The target is a YD repeat-containing protein from Mucilaginibacter.

Target sequence: MKNTPLLVLAALAVLFLQNCKKSSSDDATTTTTYKLSATVNGTSWTPDTLSATIVYNAATKTKTFSFNGNYLQRQLSCAVKLTDATATNDFPLSGYNVDATGNPLMTYSYWQKNSDGVYAFVPIATAGNNEGTVTVTSINAQSGLITGTFSFSHRQTNYDSDGNAVSITNTTVTSGTFTNMPYTFVSN

Starting minibinder: DEFSEEDYEDAPQMQKFLMAKFKSLAKAQKKAGNKEGFAFYKEQYKKAKRKLKEYEEAFRRKQ

Computed backbone of the complex, before any changes:
């Protein structure tokens, strides 16, 4: 529609405003600045949806940074736990290597029936000691945005019901990044 | 793209689970007055809901 009479011009102005509002809404939502991505077994992996939290537990004085990325029926998850923490909305800028206690907890999971017959994200790989790292490079507590990197690997031997090794599942998560990833701070 | 026909029975349950999580996170952000966080988790909820409809439609076409 172009070069229309004065009456139609008023209608076009209303239509433009409506279209502009829809475009603005779509631009805001489609340009969500969460940047969670990785390479999983050599293939680019970008979640459809994600969540992240920093949770302070006053009873234990622990603070946990966690995120989940969901793609199809798979989930990448990370949880970095701190002890002797404070109730502040922050997280130390540091590298966190998976230690012998399994902290950070880093998993790659499938949505499948667990041993109780209930559907859940069931880990198929969990980073063991020295098999992974999470690095927090910046945090903006005012806007609730966190930036960093992550990677991990795991080699899982699968057994049949007789205890025979029947296959090996290798999971390699490389070039993991989160860039201005929104997080929710919760203080209990 | 990677969705298989055999995923129809469990994929809707997964999206409903994610929708519940995102709804809870959006409510927490709204209560905290974080407009950007509310919009973010509202969008995550909408994405999961769209995936749920896609799986339900795909299942119906397989029948």
């Amino acid at each position: 529609m172009k070069n229309t009479p004065l009456l139609v011009l008023a209608a076009l102005a209303v239509l433009f405003l409506q279209n502009c509002k829809k475009s603005s809404s779509d631009d805001a939502t489609t340009t969500t600045t969460y940047k969670l991505s990785a390479t999983v077994n050599g293939t680019s992996w970008t979640p459809d949806t994600l969540s992240a939290t920093i949770v302070y537990n006053a009873a234990t004085k622990t603070k946990t940074f966690s995120f989940n990325g969901n793609y199809l029926q798979r989930q990448l998850s990370c949880a970095v736990k701190l002890t002797d923490a404070t109730a502040t909305n922050d997280f130390p800028l540091s590298g966190y290597n998976v230690d012998a206690t399994g902290n950070p907890l880093m998993t790659y999971s499938y949505w499948q029936k667990n041993s109780d017959g209930v559907y859940a994200f069931v880990p198929i790989a969990t980073a063991g000691n020295n098999e992974g790292t999470v690095t927090v490079t910046s945090i903006n507590a005012q806007s609730g945005l966190i930036t960093g990197t992550f990677s991990f690997s795991h080699r899982q031997t699968n057994y049949d019901s007789d205890g025979n090794a029947v296959s090996i599942t290798n999971t390699t998560v490389t070039s993991g990044t989160f860039t201005n990833m929104p997080y929710t701070f919760v203080s209990n | 793209d990677e969705f298989s026909e055999e995923d129809y029975e469990d994929a809707p349950q997964m999206q409903k689970f994610l929708m519940a999580k995102f709804k809870s996170l959006a409510k927490a952000q709204k209560k905290a007055g974080n407009k950007e966080g509310f919009a973010f988790y509202k969008e995550q909820y909408k994405k999961a809901k769209r995936k749920l409809k896609e799986y339900e439609e795909a299942f119906r076409r397989k029948q």

All structures and changes in binding described here are computed predictions, unconfirmed by measurement.

What do E2N and A48L do to the starting binder?

Together they are predicted to improve binding, and this mutant becomes the parent for further replacements. In helix 2, L48 rests against target T49, which alanine only grazed, while N2, in a loop, brushes target R74. The binder repositions, and its D1 forms a salt bridge with R74. Fuller packing at T49 may help, but neither replacement is tested alone.

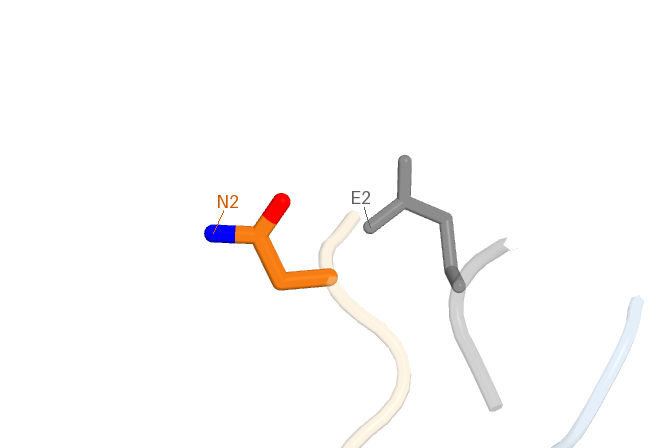
The binder's E2N site, with the old side chain gray and the new one orange; target residues, blue in close-ups, are too distant to appear here. In every panel, a dashed line is a polar contact in that particular model; the discussion ignores those that don't recur across predictions.

How does Q29T fare in helix 1?

It is predicted to be tolerated, with no clear gain, so the parent stays. Threonine still touches target T184 but loses glutamine's hydrogen bond to it, suggesting that this bond is dispensable.

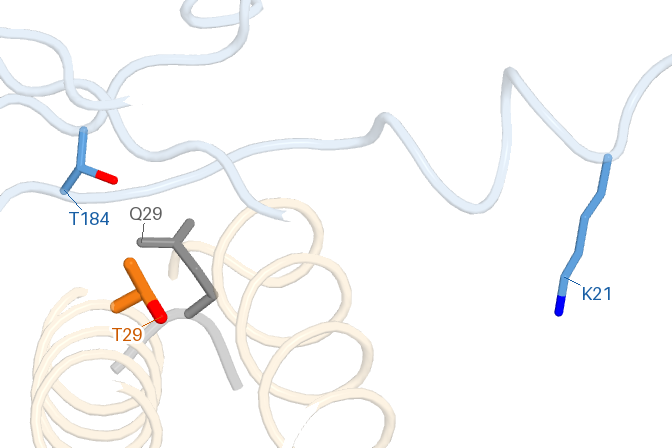
Q29T with target K21 and T184.

What happens when A11I, P12I, Q13Y and E36I are combined?

The mutant is predicted to bind more tightly and becomes the parent. In helix 1, I11 meets target Q73 more fully than alanine did, and Y13 lies against target W111 and Y119, where glutamine reached only Y119. Binder I12 has no lasting contact, and I36 just grazes target S143. Added nonpolar and aromatic packing plausibly outweighs the loss of binder D1's salt bridge, though the credit cannot be divided.

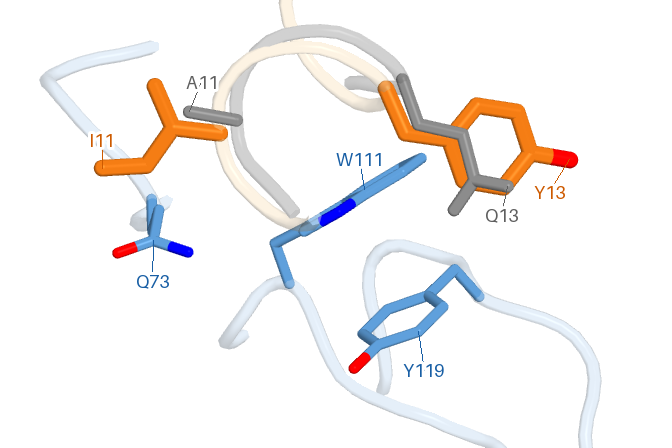
Q13Y and A11I with target Q73, W111 and Y119.

What about M14W with R50L?

This pair is expected to hurt binding and is dropped. Binder M14 nestles among target L72, Q73, W111 and F121. Tryptophan keeps these neighbors, reaches target N70 and hydrogen-bonds to the L72 backbone, but binder F17 and L18 lose touch with F121. The bulky ring may disturb the surrounding fit. Binder position 50 makes no steady contact either way.

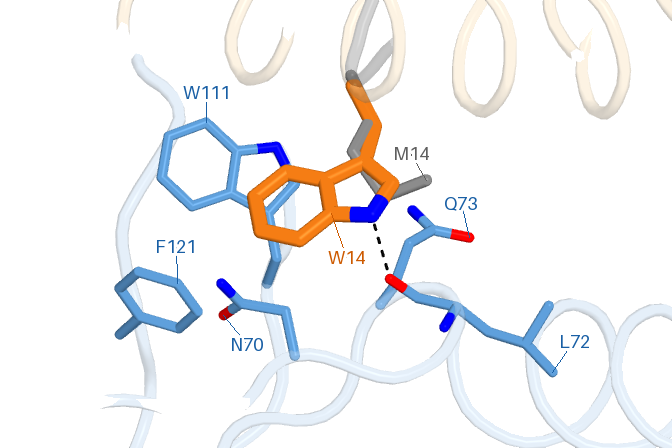
M14W with target N70, L72, Q73, W111 and F121.

How does the parent respond to M14L, Q29L, Y41V and E43L?

The set is predicted to be severely damaging and is not kept. In helix 2, Y41 lay against target S51 and hydrogen-bonded to the backbone of target A52; valine, short and without a hydroxyl, does neither. Binder L14 loses target L72 and Q73, L29 cannot hydrogen-bond to target T184, and position 43 stays out of contact. Losing tyrosine may explain much of the drop, but its effect is not isolated.

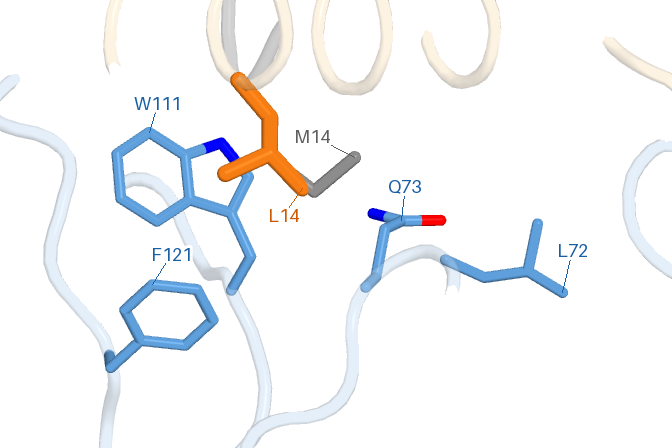
M14L with target L72, Q73, W111 and F121.

Does D10E make a difference?

Predicted binding is essentially unchanged, and the parent keeps D10. The longer acid in helix 1 loses a hydrogen bond to target Y119, but still leans on that ring and retains the backbone hydrogen bond with target W111, which may be enough.

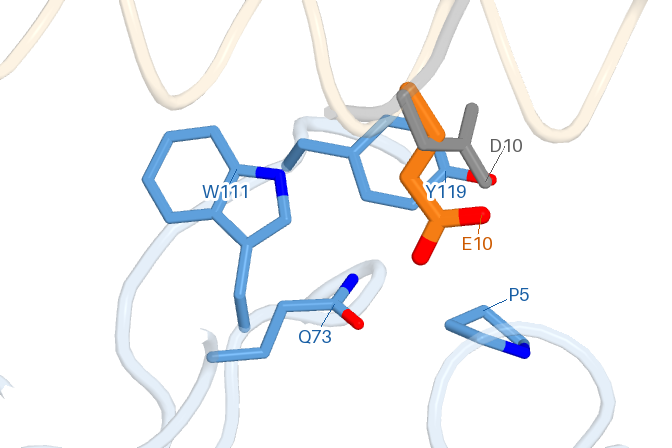
D10E with target P5, Q73, W111 and Y119.

What comes of M14L, Q29R, F40I and E43D?

They are expected to reduce affinity, so the parent stands. Binder L14 loses target L72, R29 lacks the hydrogen bond to target T184, and I40 trades target L50 for T32 while keeping P182. Binder D43 has no steady partner. As the binder moves, its Y41 also loses the bond to target A52. The branched side chains may fit less well than flexible methionine and broad phenylalanine.

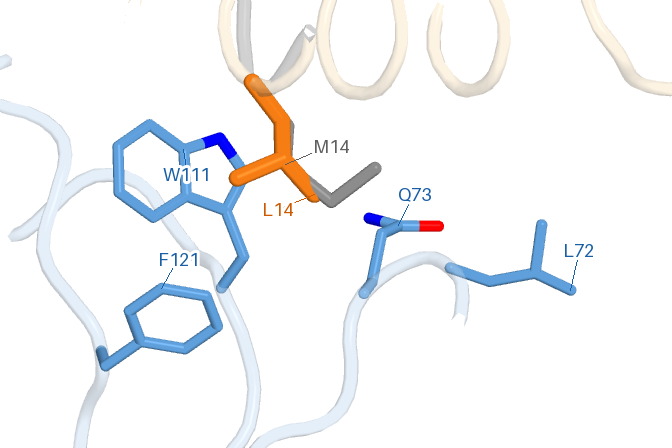
M14L in this mutant, beside target L72, Q73, W111 and F121.

What is the effect of L18V alone?

It is predicted to impair binding and is set aside. Leucine in helix 1 spans target N70 and F121, whereas the shorter valine reaches only F121. Binder D10 also loses its hydrogen bonds with target W111 and Y119, and a new salt bridge from binder K47 to target D48 apparently fails to compensate.

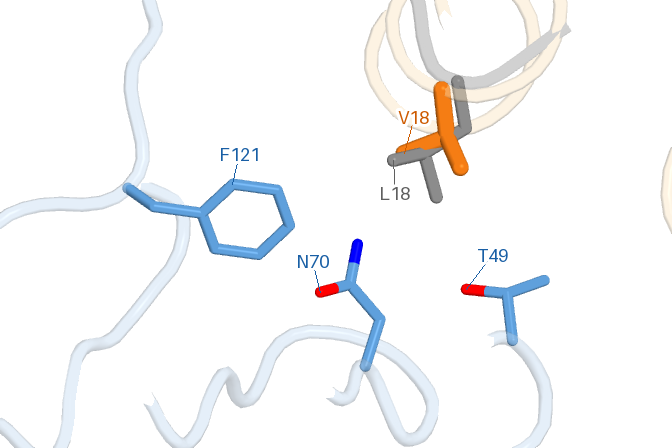
L18V with target T49, N70 and F121.

And E43L on its own?

This replacement is predicted to be neutral and is not carried forward. Glutamate had no steady partner, and leucine only skims target A28, although binder K47 again pairs with target D48. The severe loss in the earlier mutant containing E43L therefore probably arises from its other replacements.

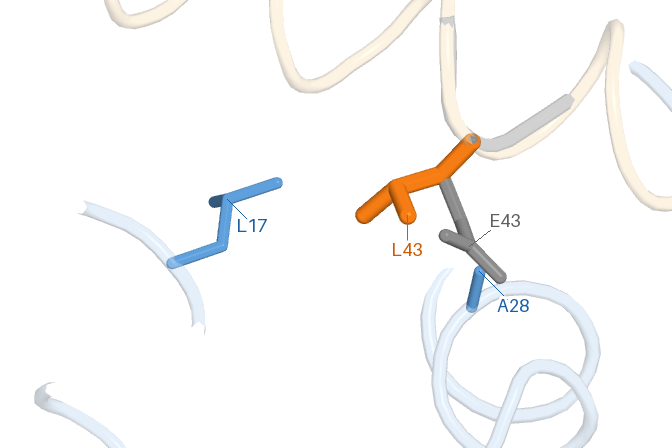
E43L with target L17 and A28.

What does F3M do in the binder's N-terminal loop?

It is expected to enhance affinity, and the mutant becomes the parent. Neither side chain contacts the target steadily. The binder settles differently, its K21 gaining a hydrogen bond to target S51 while its F17 and L18 leave target F121. These contacts do not clearly explain the gain.

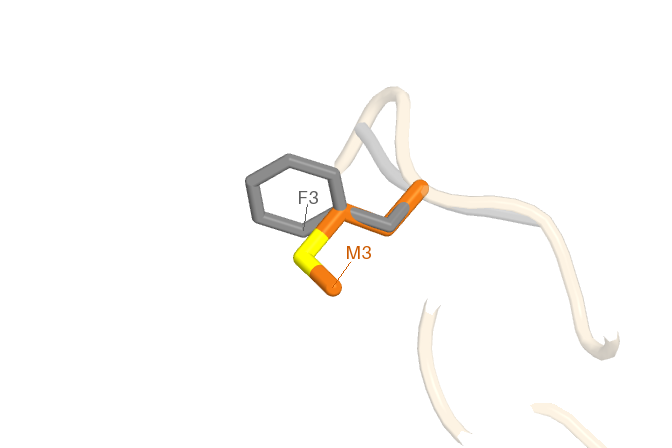
F3M, with no target residue near enough to draw.

How do M14R, S24G, K35E and E43Q fare together?

The mutant is predicted to bind more weakly and is discarded. Arginine keeps methionine's neighbors and adds hydrogen bonds to target Q73 and the L72 backbone. Binder positions 24 and 35 remain out of contact, and Q43 brushes target T31. Burying a charge may cost more than the bonds repay, and glycine may destabilize helix 1.

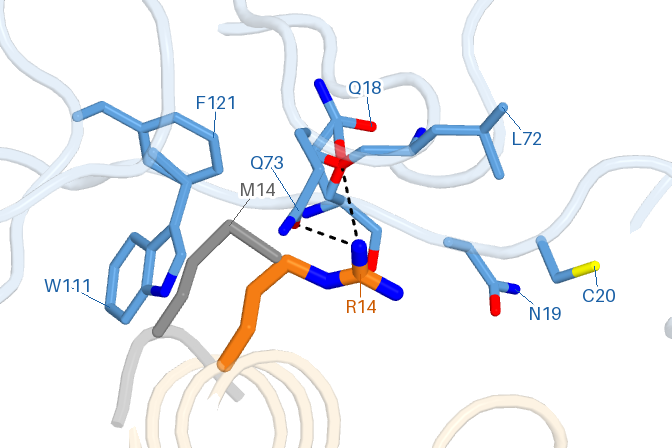
M14R with nearby target residues, including L72, Q73, W111 and F121.

Does Q15H change anything?

Binding is expected to stay about level, so Q15 remains. Neither side chain at this helix 1 position engages the target consistently, and the return of binder F17 to target F121 brings no evident benefit.

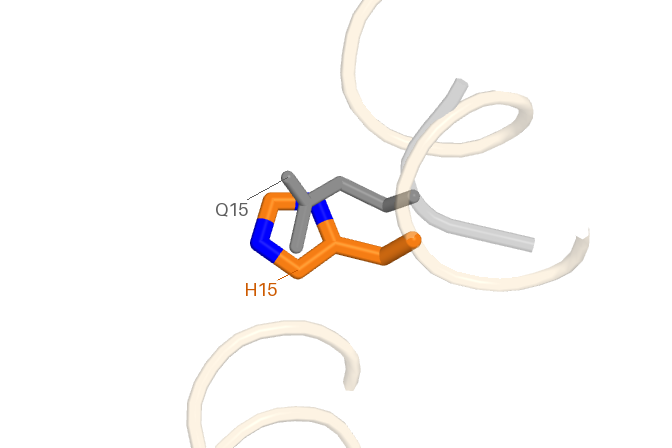
Q15H, with no target residue close enough to show.

What follows from Y13G with Q29H?

The pair is predicted to impair binding and is not adopted. Glycine removes the ring that lay against target W111 and Y119, leaving only a faint touch on W111. Histidine preserves both the packing and the hydrogen bond at target T184, so the likelier cause is Y13G, through lost aromatic contact or a looser helix.

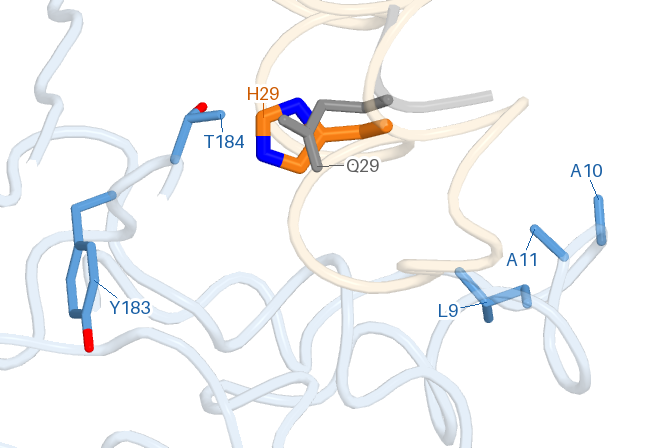
Q29H with nearby target residues, including Y183 and T184.

How about L18F with I36V?

Weaker binding is predicted, and the parent is retained. Binder F18 keeps target N70 and adds F121, while V36 keeps a light touch on target L145 but loses S143 and P182. The binder moves, and its K47 loses a hydrogen bond to the target D48 backbone. Either the larger ring or the shorter valine could be responsible.

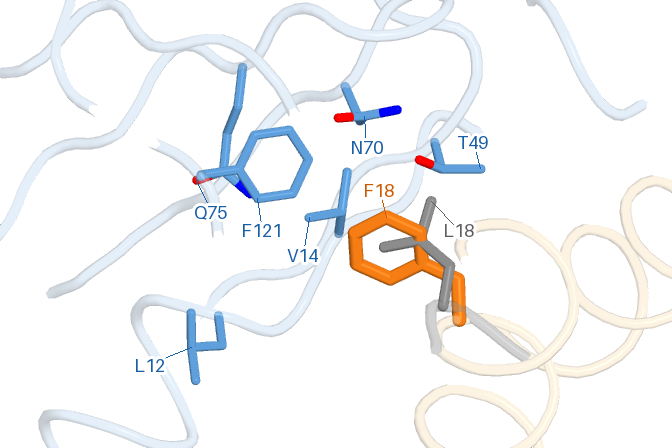
L18F with nearby target residues, including T49, N70 and F121.

What does D1N do?

It is predicted to be tolerated without improving binding, so D1 stays. Although the binder shifts, neither residue at this loop tip holds a target contact, which may be why removing the charge matters little.

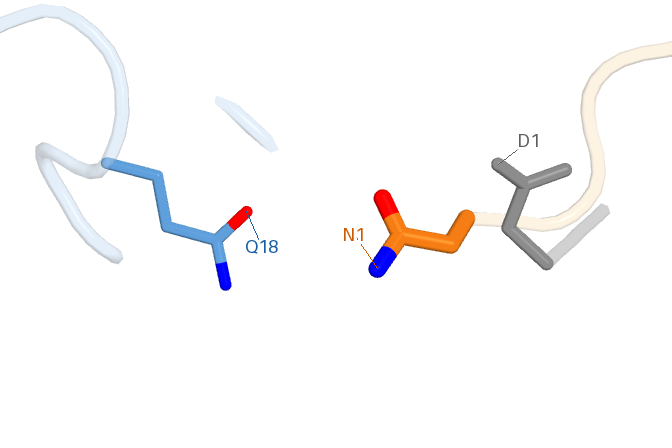
D1N with target Q18.

Which design comes out best overall?

It carries E2N, F3M, A11I, P12I, Q13Y, E36I and A48L, and is predicted to bind far more tightly than the start, with a confidently modelled interface.

Its sequence: DNMSEEDYEDIIYMQKFLMAKFKSLAKAQKKAGNKIGFAFYKEQYKKLKRKLKEYEEAFRRKQ

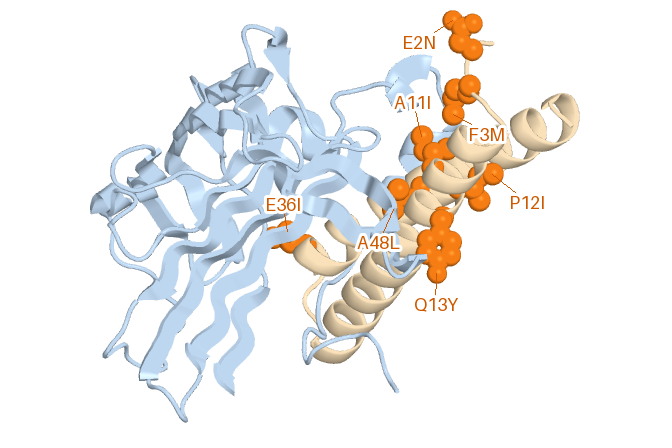
The whole final complex, with the target pale blue, the binder pale orange and side chains that differ from the start as orange spheres.

What does this target want from a binder?

On helix 1, the predictions favor nonpolar and aromatic packing: I11 against target Q73, Y13 against target W111 and Y119, and a flexible, uncharged M14 among target L72, Q73, W111 and F121. Leucine suits binder position 18, beside target N70. Position 10 accepts either acid, and position 29 glutamine or threonine.

On helix 2, they favor an aromatic F40 against target L50 and P182, a Y41 that can hydrogen-bond to the target A52 backbone, and a nonpolar L48 against target T49. Binder Q44 bonds to the target L50 backbone but is never varied. In the loop, methionine is favored at position 3 for unclear reasons.

The predictions argue against shortening binder L18 to valine. Less certainly, since these replacements come in groups, they also disfavor enlarging it, exchanging M14 for leucine, tryptophan or arginine, and removing the rings at 13, 40 or 41. Extra contacts at one position do not ensure tighter predicted binding.